# Side-chain substitutions in a minibinder against a bacterial SRPBCC family protein

A lone phenylalanine, set in a loop, stands out in a site otherwise rich in alanine and glycine. The site belongs to the target, a bacterial SRPBCC family protein, and consists mainly of a helical surface bearing several charged residues, together with neighboring loops.

Target sequence: MATIIRQTTIDVTPAEAWAALEDFGAVHRRLAAGFVATCTLDAPEVRAITFVNGAAARERLVGVDHDARRLAYSVIESGLGFSHHNAAAQVVEQGERTVFVWTTDLLPDDLADAVAGLMDAGLAAIKATLEHQQPAQ

The starting design is a helical minibinder of 83 residues: NDLEKEMAEGALEGLFSFLDVIEKRIENGDKDNDKERLRNVFEEFVDLIISLIENLEGEDKEKAKERLEESFERFEKLKERLN

Structure prediction before any mutation:
Amino acid sequence: MATIIRQTTIDVTPAEAWAALEDFGAVHRRLAAGFVATCTLDAPEVRAITFVNGAAARERLVGVDHDARRLAYSVIESGLGFSHHNAAAQVVEQGERTVFVWTTDLLPDDLADAVAGLMDAGLAAIKATLEHQQPAQ
Amino acid sequence: NDLEKEMAEGALEGLFSFLDVIEKRIENGDKDNDKERLRNVFEEFVDLIISLIENLEGEDKEKAKERLEESFERFEKLKERLN
């Protein structure tokens, strides 16, 4: 059984970070450009994505809590062979900082460190995407 | 630039940590390792890292390529130890 928690600070407002995160079908453009290459919605709650290497995944939206700025999803198809996957991304405020917190629960647990590395790469892309797409306020 | 470097380094650290897990399971006598699954995971990870490395330039790119080559060598040695 593996649970992974990773986080990064992002120099945008919590509202700006949340607006990008909650736009489920725009992950490749608004949230993780340079890491996620394409995204289409097979259904309102299912996104079909490719990563920059061409690997494909399908992700199902599990829940959205606008008050907590938390989005939960599950990878339901991928080349990594998960027997179980659930993840959540949450935008939290710590003093004047915006923090993006990403949690993944998965099986089999021998994938944990590989997925943690992917999440670290993804967080770097998320930080860059949000900080470079910061709109003029 | 620094962002592309951070992404590539994070993915590389994850790849080496995956190899550490495989090695520890071998050392602990775990015989239920699925070679084909582990190879598929390794190759998927490597393909992503290759894509990230293409965004690097100069010495950063060459250093990342060297680390990736290390991962191939290490994985080949680990495969010889799997049953």
């Amino acid at each position: 059984m593996a649970t992974i928690i990773r986080q990064t600070t992002i120099d945008v407002t919590p509202a700006e970070a949340w607006a990008a995160l909650e736009d489920f079908g725009a992950v490749h453009r608004r949230l993780a450009a340079g890491f996620v290459a394409t995204c289409t919605l097979d259904a309102p709650e299912v996104r079909a994505i490719t990563f920059v290497n061409g690997a494909a995944a399908r992700e199902r939206l599990v829940g959205v809590d606008h008050d907590a700025r938390r989005l939960a999803y599950s990878v339901i198809e991928s080349g990594l062979g998960f027997s179980h996957h659930n993840a959540a991304a949450q935008v939290v405020e710590q003093g004047e900082r915006t923090v993006f917190v990403w949690t993944t629960d998965l099986l089999p647990d021998d994938l944990a460190d590989a997925v943690a590395g992917l999440m670290d790469a993804g967080l770097a892309a998320i930080k860059a995407t949000l900080e470079h797409q910061q709109p003029a306020q | 630039n620094d962002l592309e470097k951070e992404m590539a380094e994070g993915a590389l650290e994850g790849l080496f940590s995956f190899l550490d897990v495989i090695e520890k399971r071998i050392e602990n006598g775990d015989k239920d390792n699925d070679k084909e699954r582990l190879r598929n995971v390794f190759e998927e990870f490597v393909d992503l890292i290759i894509s990230l490395i293409e965004n690097l330039e100069g010495e950063d790119k060459e250093k990342a390529k060297e680390r990736l080559e290390e991962s191939f060598e290490r994985f080949e040695k680990l495969k010889e130890r799997l049953n």

All structures and effects described here come from computation, with outcomes judged by interface scores rather than by experiment. Each variant makes one substitution in the baseline, meaning the best binder design up to that point.

## 1. F45V

Replacing Phe45 in the binder's second helix with valine gives a poorer predicted binder. Neither the starting design nor the variant can be placed reliably on the target, so contacts offer no explanation. The starting design remains the baseline.

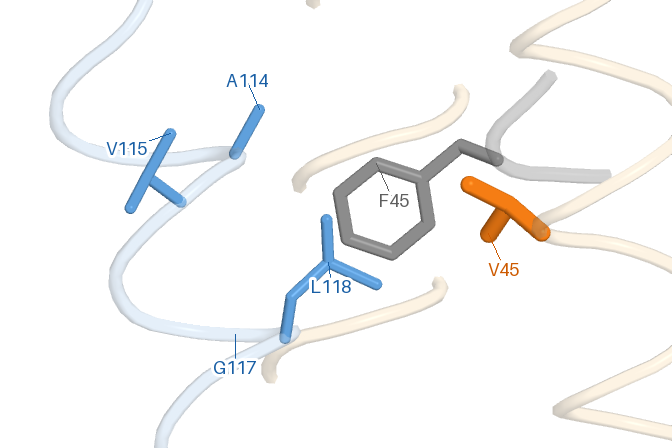
F45V is shown with the old side chain in gray, the new one in orange, and target residues Ala114, Val115, Gly117 and Leu118 in blue. In every panel, a dashed line is a polar contact in that particular model; the text goes by what most predictions agree on, which may be fewer bonds.

## 2. R25K

R25K, in the first helix, leaves the score essentially unchanged. Lysine preserves the positive charge of arginine, which may be why the exchange matters little, although the binding geometry is uncertain in both designs. The baseline keeps arginine.

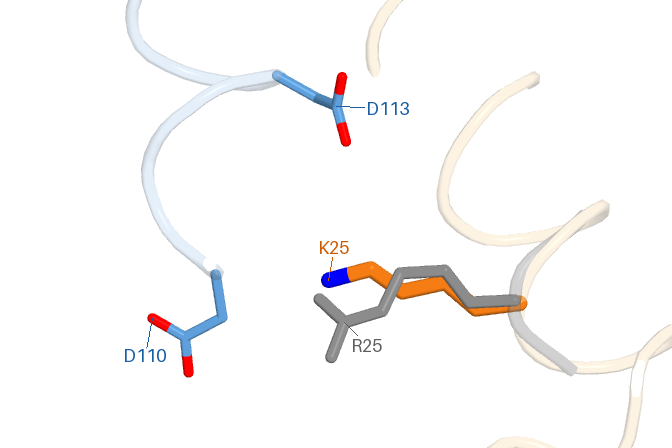
R25K appears near target Asp110 and Asp113, with the old binder laid onto the new pose.

## 3. F18G

The first-helix substitution F18G is computed to be unfavorable. Glycine removes a large hydrophobic side chain and tends to destabilize helices. Either effect could contribute, but neither design has a dependable pose in which to examine them.

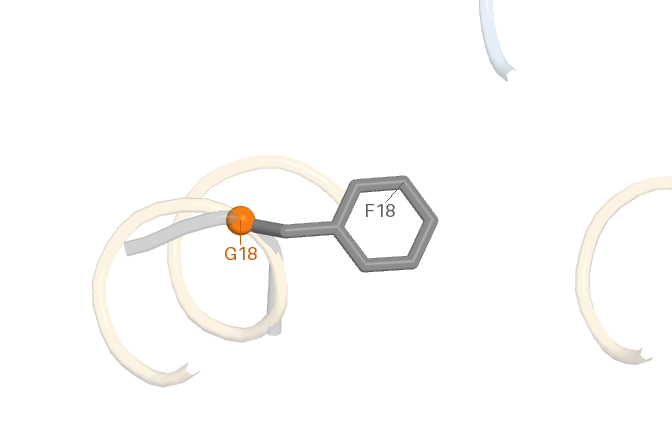
F18G is shown with the old binder laid onto the new pose and no target residue close enough to draw.

## 4. L3I

With L3I, near the start of the first helix, the design is a better predicted binder. It now adopts a credible pose, in which binder Ile3 rests against target Ala128. Leucine and isoleucine differ only in branching, so shape is a plausible cause, though the leucine design supplies no reliable contacts for comparison. This variant becomes the baseline.

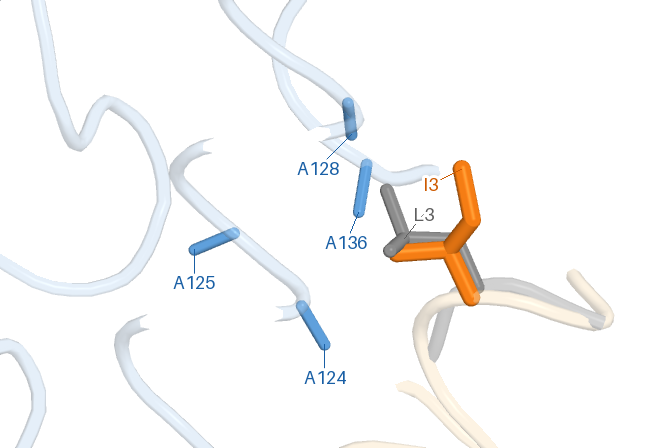
L3I is drawn with target Ala124, Ala125, Ala128 and Ala136.

## 5. V21F

V21F, farther along the first helix, is inferior by the score. In the baseline, binder Val21 only grazes target Asp110 and Asp113, and with phenylalanine the placement becomes uncertain. A bulky nonpolar ring may be hard to accommodate beside these carboxylates.

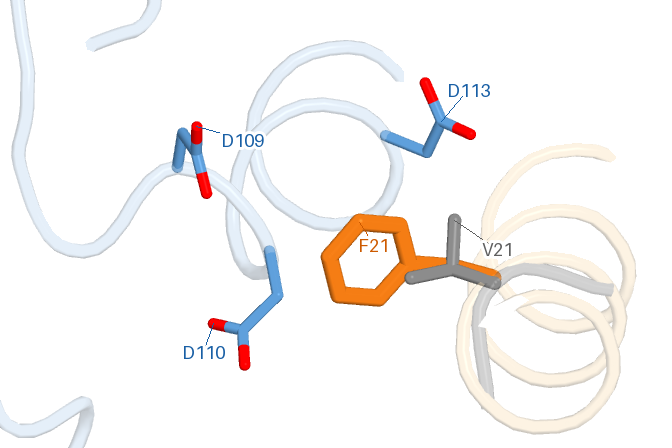
V21F is overlaid on the earlier pose beside target Asp109, Asp110 and Asp113.

## 6. M7W

Tryptophan in place of Met7, in the binder's first helix, yields a poorer predicted binder. The methionine lies against target Phe35, Ala121 and Ala125, a hydrophobic patch where loop meets helix, whereas the variant has no well-defined pose. A flexible side chain probably fits this junction more readily than a rigid indole.

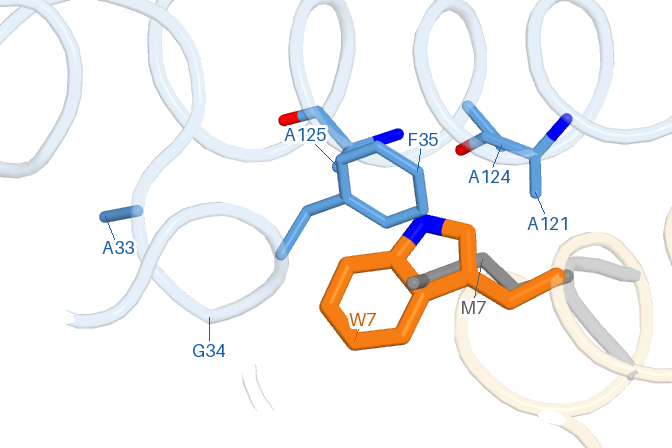
M7W is shown among target residues including Gly34, Phe35, Ala121 and Ala125.

## 7. E44A

In the second helix, E44A is computed to be unfavorable. Binder Glu44 leans on target Leu80, and shortening it to alanine leaves the complex unresolved. Although charged at its tip, glutamate has methylene groups that can meet a hydrophobic neighbor, and alanine may lack the necessary reach.

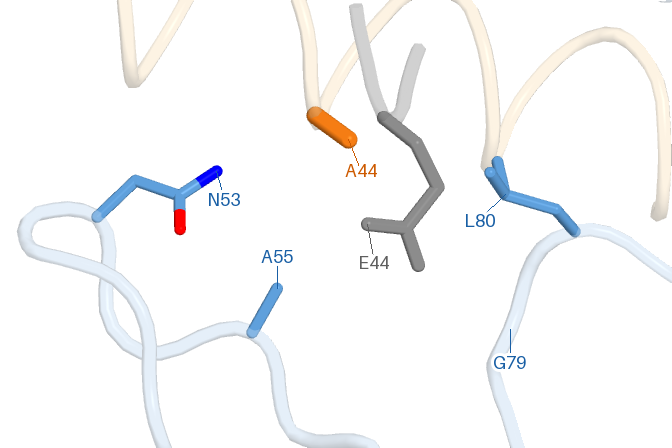
E44A appears with target Asn53, Ala55, Gly79 and Leu80.

## 8. R25L

The variant carrying R25L in the first helix is inferior to the baseline by the score. Binder Arg25 forms a salt bridge with target Asp110, which leucine cannot make, and the variant has no trustworthy placement. Together with the neutral result for lysine in the starting design, this suggests that positive charge is useful here.

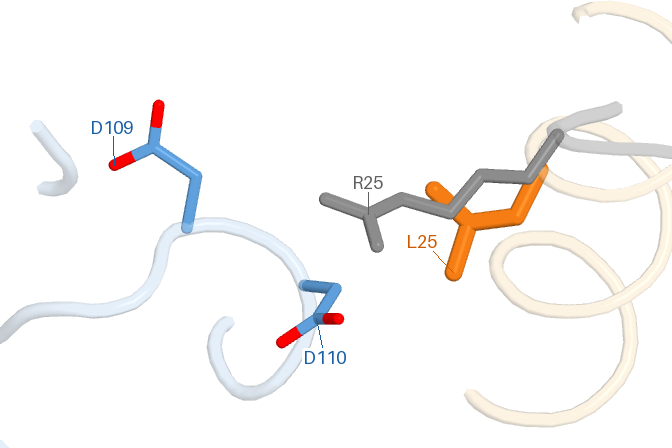
R25L is drawn beside target Asp109 and Asp110.

## 9. M7S

M7S, in the first helix, makes the design a poorer predicted binder. Serine is short and polar, ill suited to replacing methionine against target Phe35, Ala121 and Ala125, and the pose becomes uncertain. Since tryptophan also scores lower, the patch seems to prefer a nonpolar side chain of intermediate size.

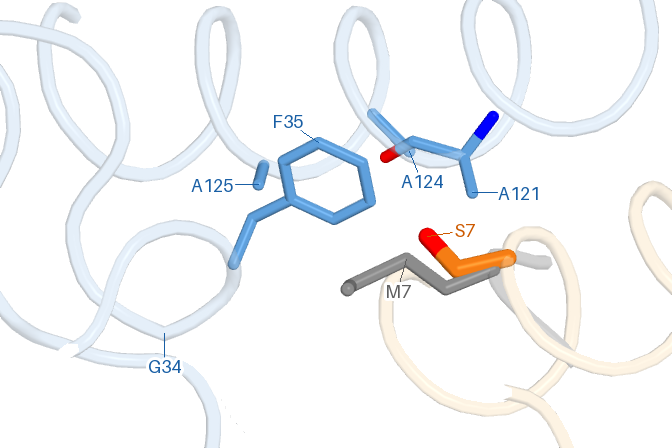
M7S is superposed on the earlier pose with target Gly34, Phe35, Ala121, Ala124 and Ala125.

## 10. G14N

G14N, midway along the first helix, is computed to be strongly unfavorable. Binder Gly14 makes only glancing contact with target Asp113, Ala114 and Gly117, yet asparagine leaves no reliable pose. A position with light contacts need not have room to spare: the absence of a side chain may be what lets the binder and target helices approach closely.

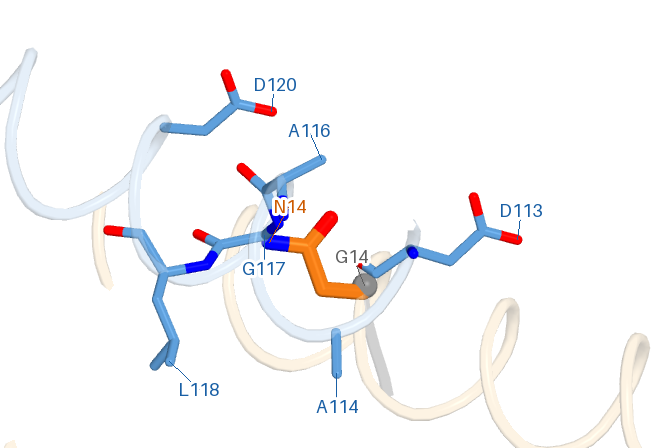
G14N is laid onto the earlier pose near target residues including Asp113, Ala114 and Gly117.

## 11. F45Y

The second-helix substitution F45Y produces a much poorer predicted binder. Binder Phe45 covers target Ala114, Gly117 and Leu118, while the tyrosine variant cannot be positioned with confidence. The only addition is a hydroxyl group, which may crowd this nonpolar surface or become buried without a hydrogen-bond partner.

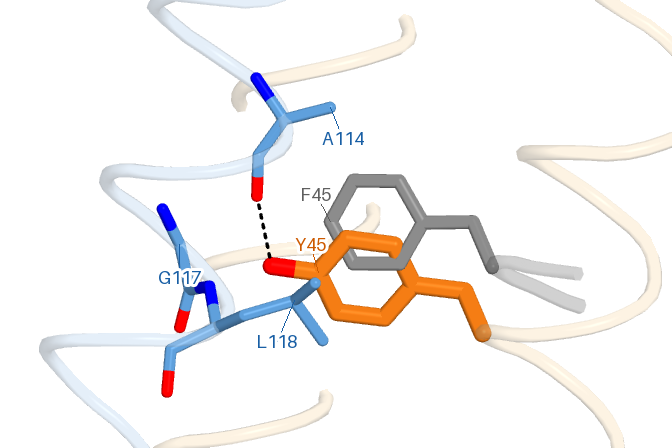
F45Y is shown with target Ala114, Gly117 and Leu118.

## 12. L52Y

L52Y, later in the second helix, is far superior by the score. Binder Leu52 merely brushes target Val52 and Ala121, whereas tyrosine forms a hydrogen bond to the backbone of target Gly34. Its length and hydroxyl group plausibly turn a loose contact into a directional anchor on the loop.

The pose also shifts. Binder Ser17 meets target Ala114, and binder Glu44 gains a backbone hydrogen bond to target Asn53 and contact with target Ala55. In exchange, binder Phe18 and Val41 leave target Ala114 and Leu111, respectively, and binder Arg37 loses its salt bridge to target Asp110. The gain may therefore reflect the whole rearrangement. The new baseline carries L3I and L52Y.

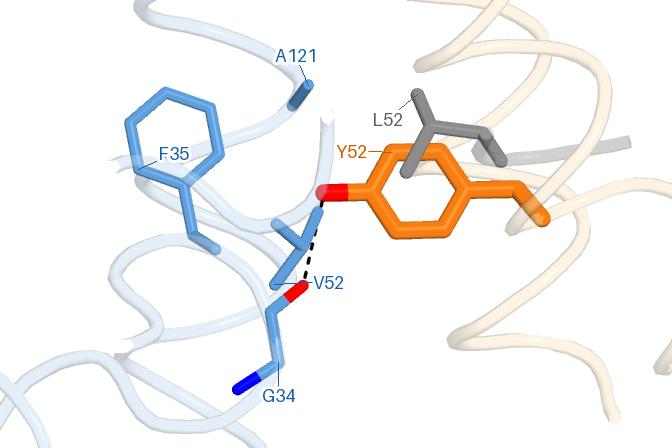
L52Y appears with target Gly34, Phe35, Val52 and Ala121.

## 13. F45V

Applied to the new baseline, F45V is again computed to be unfavorable. Both side chains touch target Leu118, but the surrounding contacts change. Binder Phe18, Arg37 and Val41 recover the interactions lost with L52Y, and binder Glu13 moves away from the like charge of target Asp120. Meanwhile, binder Met7 loses target Ala124, and binder Ser17 loses target Ala114.

These mixed changes do not clearly explain the result. Taken with F45Y, it suggests a preference for a large, wholly nonpolar side chain.

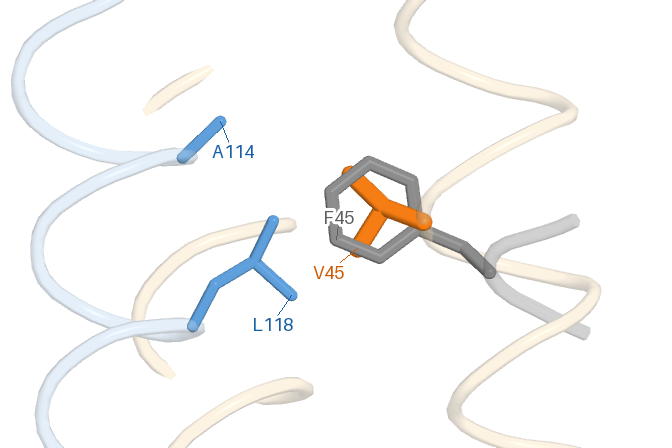
F45V is drawn with target Ala114 and Leu118.

## 14. R25V

With R25V in the first helix, the design is a far poorer predicted binder. The salt bridge to target Asp110 is forfeited, and no convincing pose remains. As with leucine, lost charge is a likely cause, and the low helix propensity of valine may add to the cost.

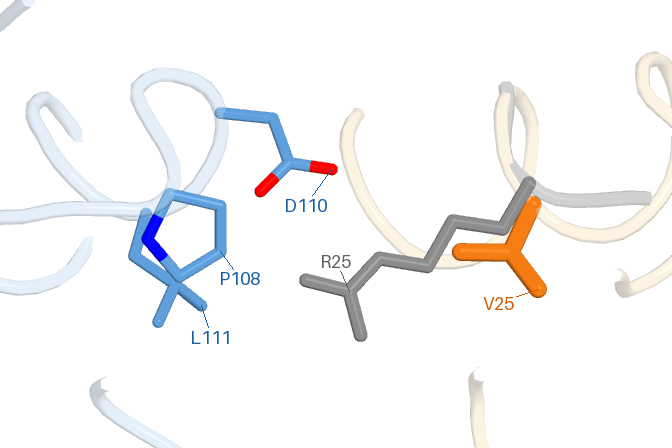
R25V is overlaid on the earlier pose with target Pro108, Asp110 and Leu111.

## 15. Y52M

Y52M, in the second helix, is markedly inferior by the score. Methionine settles against target Phe35 but gives up the hydrogen bond to target Gly34. The pose shifts: among other changes, binder Arg37 and Val41 regain target Asp110 and Leu111, while binder Ser17 and Glu44 lose target Ala114 and Ala55. This partial reversal of the L52Y rearrangement supports the inference that hydrophobic contact alone does not replace the tyrosine anchor.

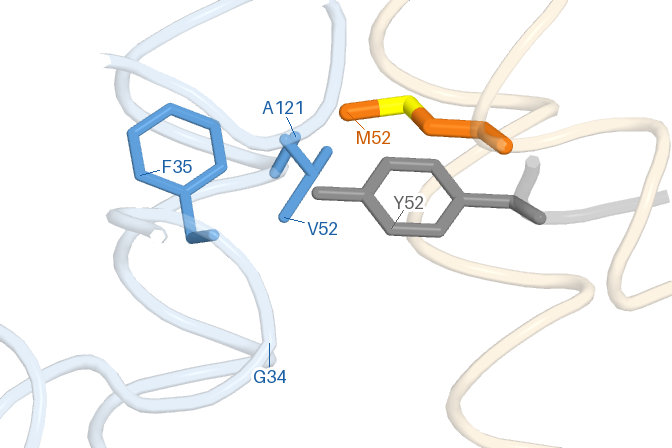
Y52M is shown beside target Gly34, Phe35, Val52 and Ala121.

## 16. D47H

Exchanging Asp47 for histidine in the binder's second helix is computed to be highly unfavorable. Both residues lie against target Asn53, so the contacts do not account for the drop. The lost negative charge or the larger ring could matter, but this variant cannot distinguish them.

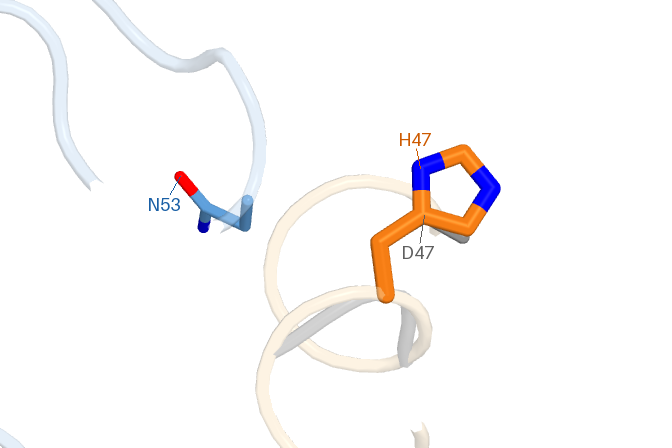
D47H appears next to target Asn53.

## 17. I3Y

I3Y, at the start of the first helix, gives a better predicted binder. Where isoleucine touches only target Ala128, tyrosine also lies against target Lys127 and His132 and forms a hydrogen bond to target Glu131. Its broad ring and polar tip appear to suit a surface where alanine is flanked by long polar side chains. Elsewhere, binder Phe18 regains target Ala114, and binder Met7 loses target Ala121. The substitution is carried into the baseline.

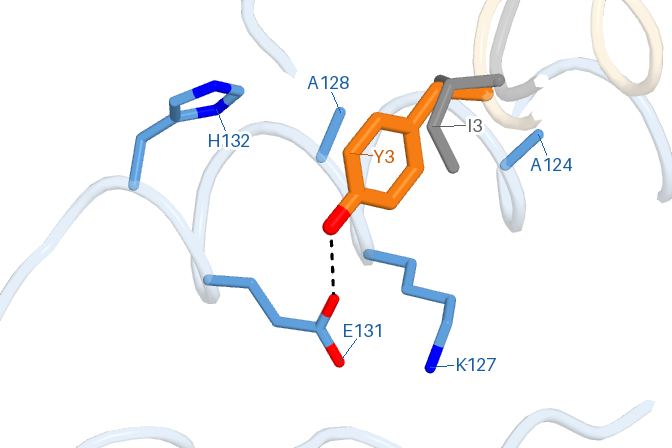
I3Y is drawn with target Ala124, Lys127, Ala128, Glu131 and His132.

## 18. V21K

The first-helix variant V21K is far inferior by the score. Binder Val21 sits against target Asp110, and although lysine could in principle pair with that carboxylate, the variant has no dependable pose. Since phenylalanine is also unfavorable here, compact size may matter more than complementary charge. The baseline keeps valine.

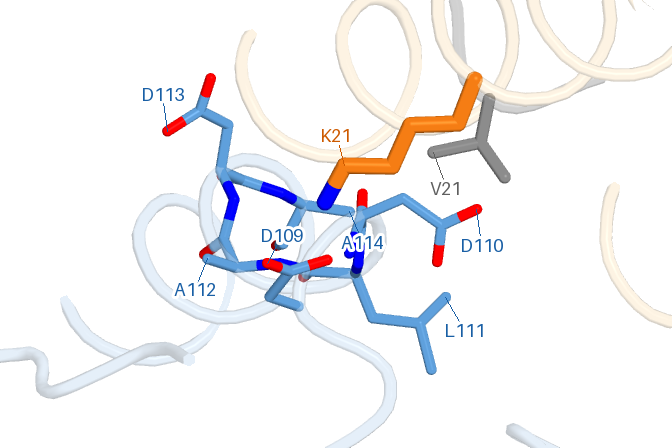
V21K is superposed on the earlier pose near target residues including Asp109, Asp110 and Asp113.

## The final design and the target's preferences

The best design is variant 17, which differs from the start by L3Y and L52Y. It is a far better predicted binder than the starting design, and its interface is modelled with confidence.

Final sequence: NDYEKEMAEGALEGLFSFLDVIEKRIENGDKDNDKERLRNVFEEFVDLIISYIENLEGEDKEKAKERLEESFERFEKLKERLN

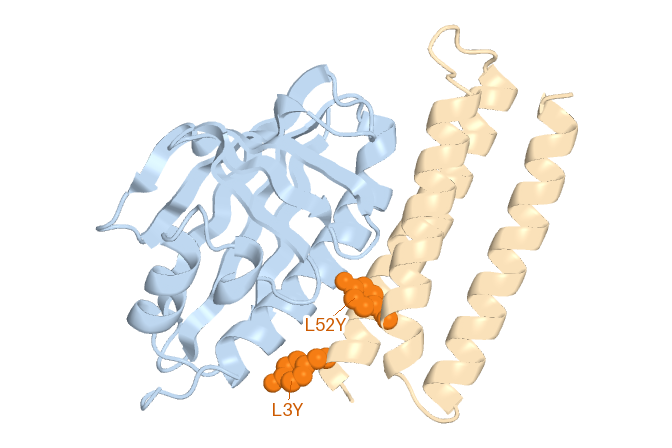
The final complex is shown with the target in pale blue, the binder in pale orange, and the side chains that differ from the start as orange spheres.

The predictions favor a pair of binder helices, each carrying a tyrosine that both packs and forms a hydrogen bond. Binder Tyr3 engages the target helix around Ala128 and Glu131, while binder Tyr52 reaches the backbone of target Gly34 and rests on target Val52.

Along the nonpolar face of the target helix, they favor a flexible methionine at binder position 7, against target Ala124 and Ala125, and phenylalanine at binder position 45, against target Leu118. Near target Asp110, they favor a compact residue at binder position 21 and a positive charge at position 25. Binder Gly14, Glu44 and Asp47 are also best retained, although the evidence for each is a single substitution.

The changes computed to be unfavorable mark what to avoid in the binder: added bulk at positions 14 and 21, a much larger or smaller residue at 7, a smaller side chain or an added hydroxyl at 45, nonpolar replacements at 25 and 52, and removal of the acidic side chains at 44 and 47.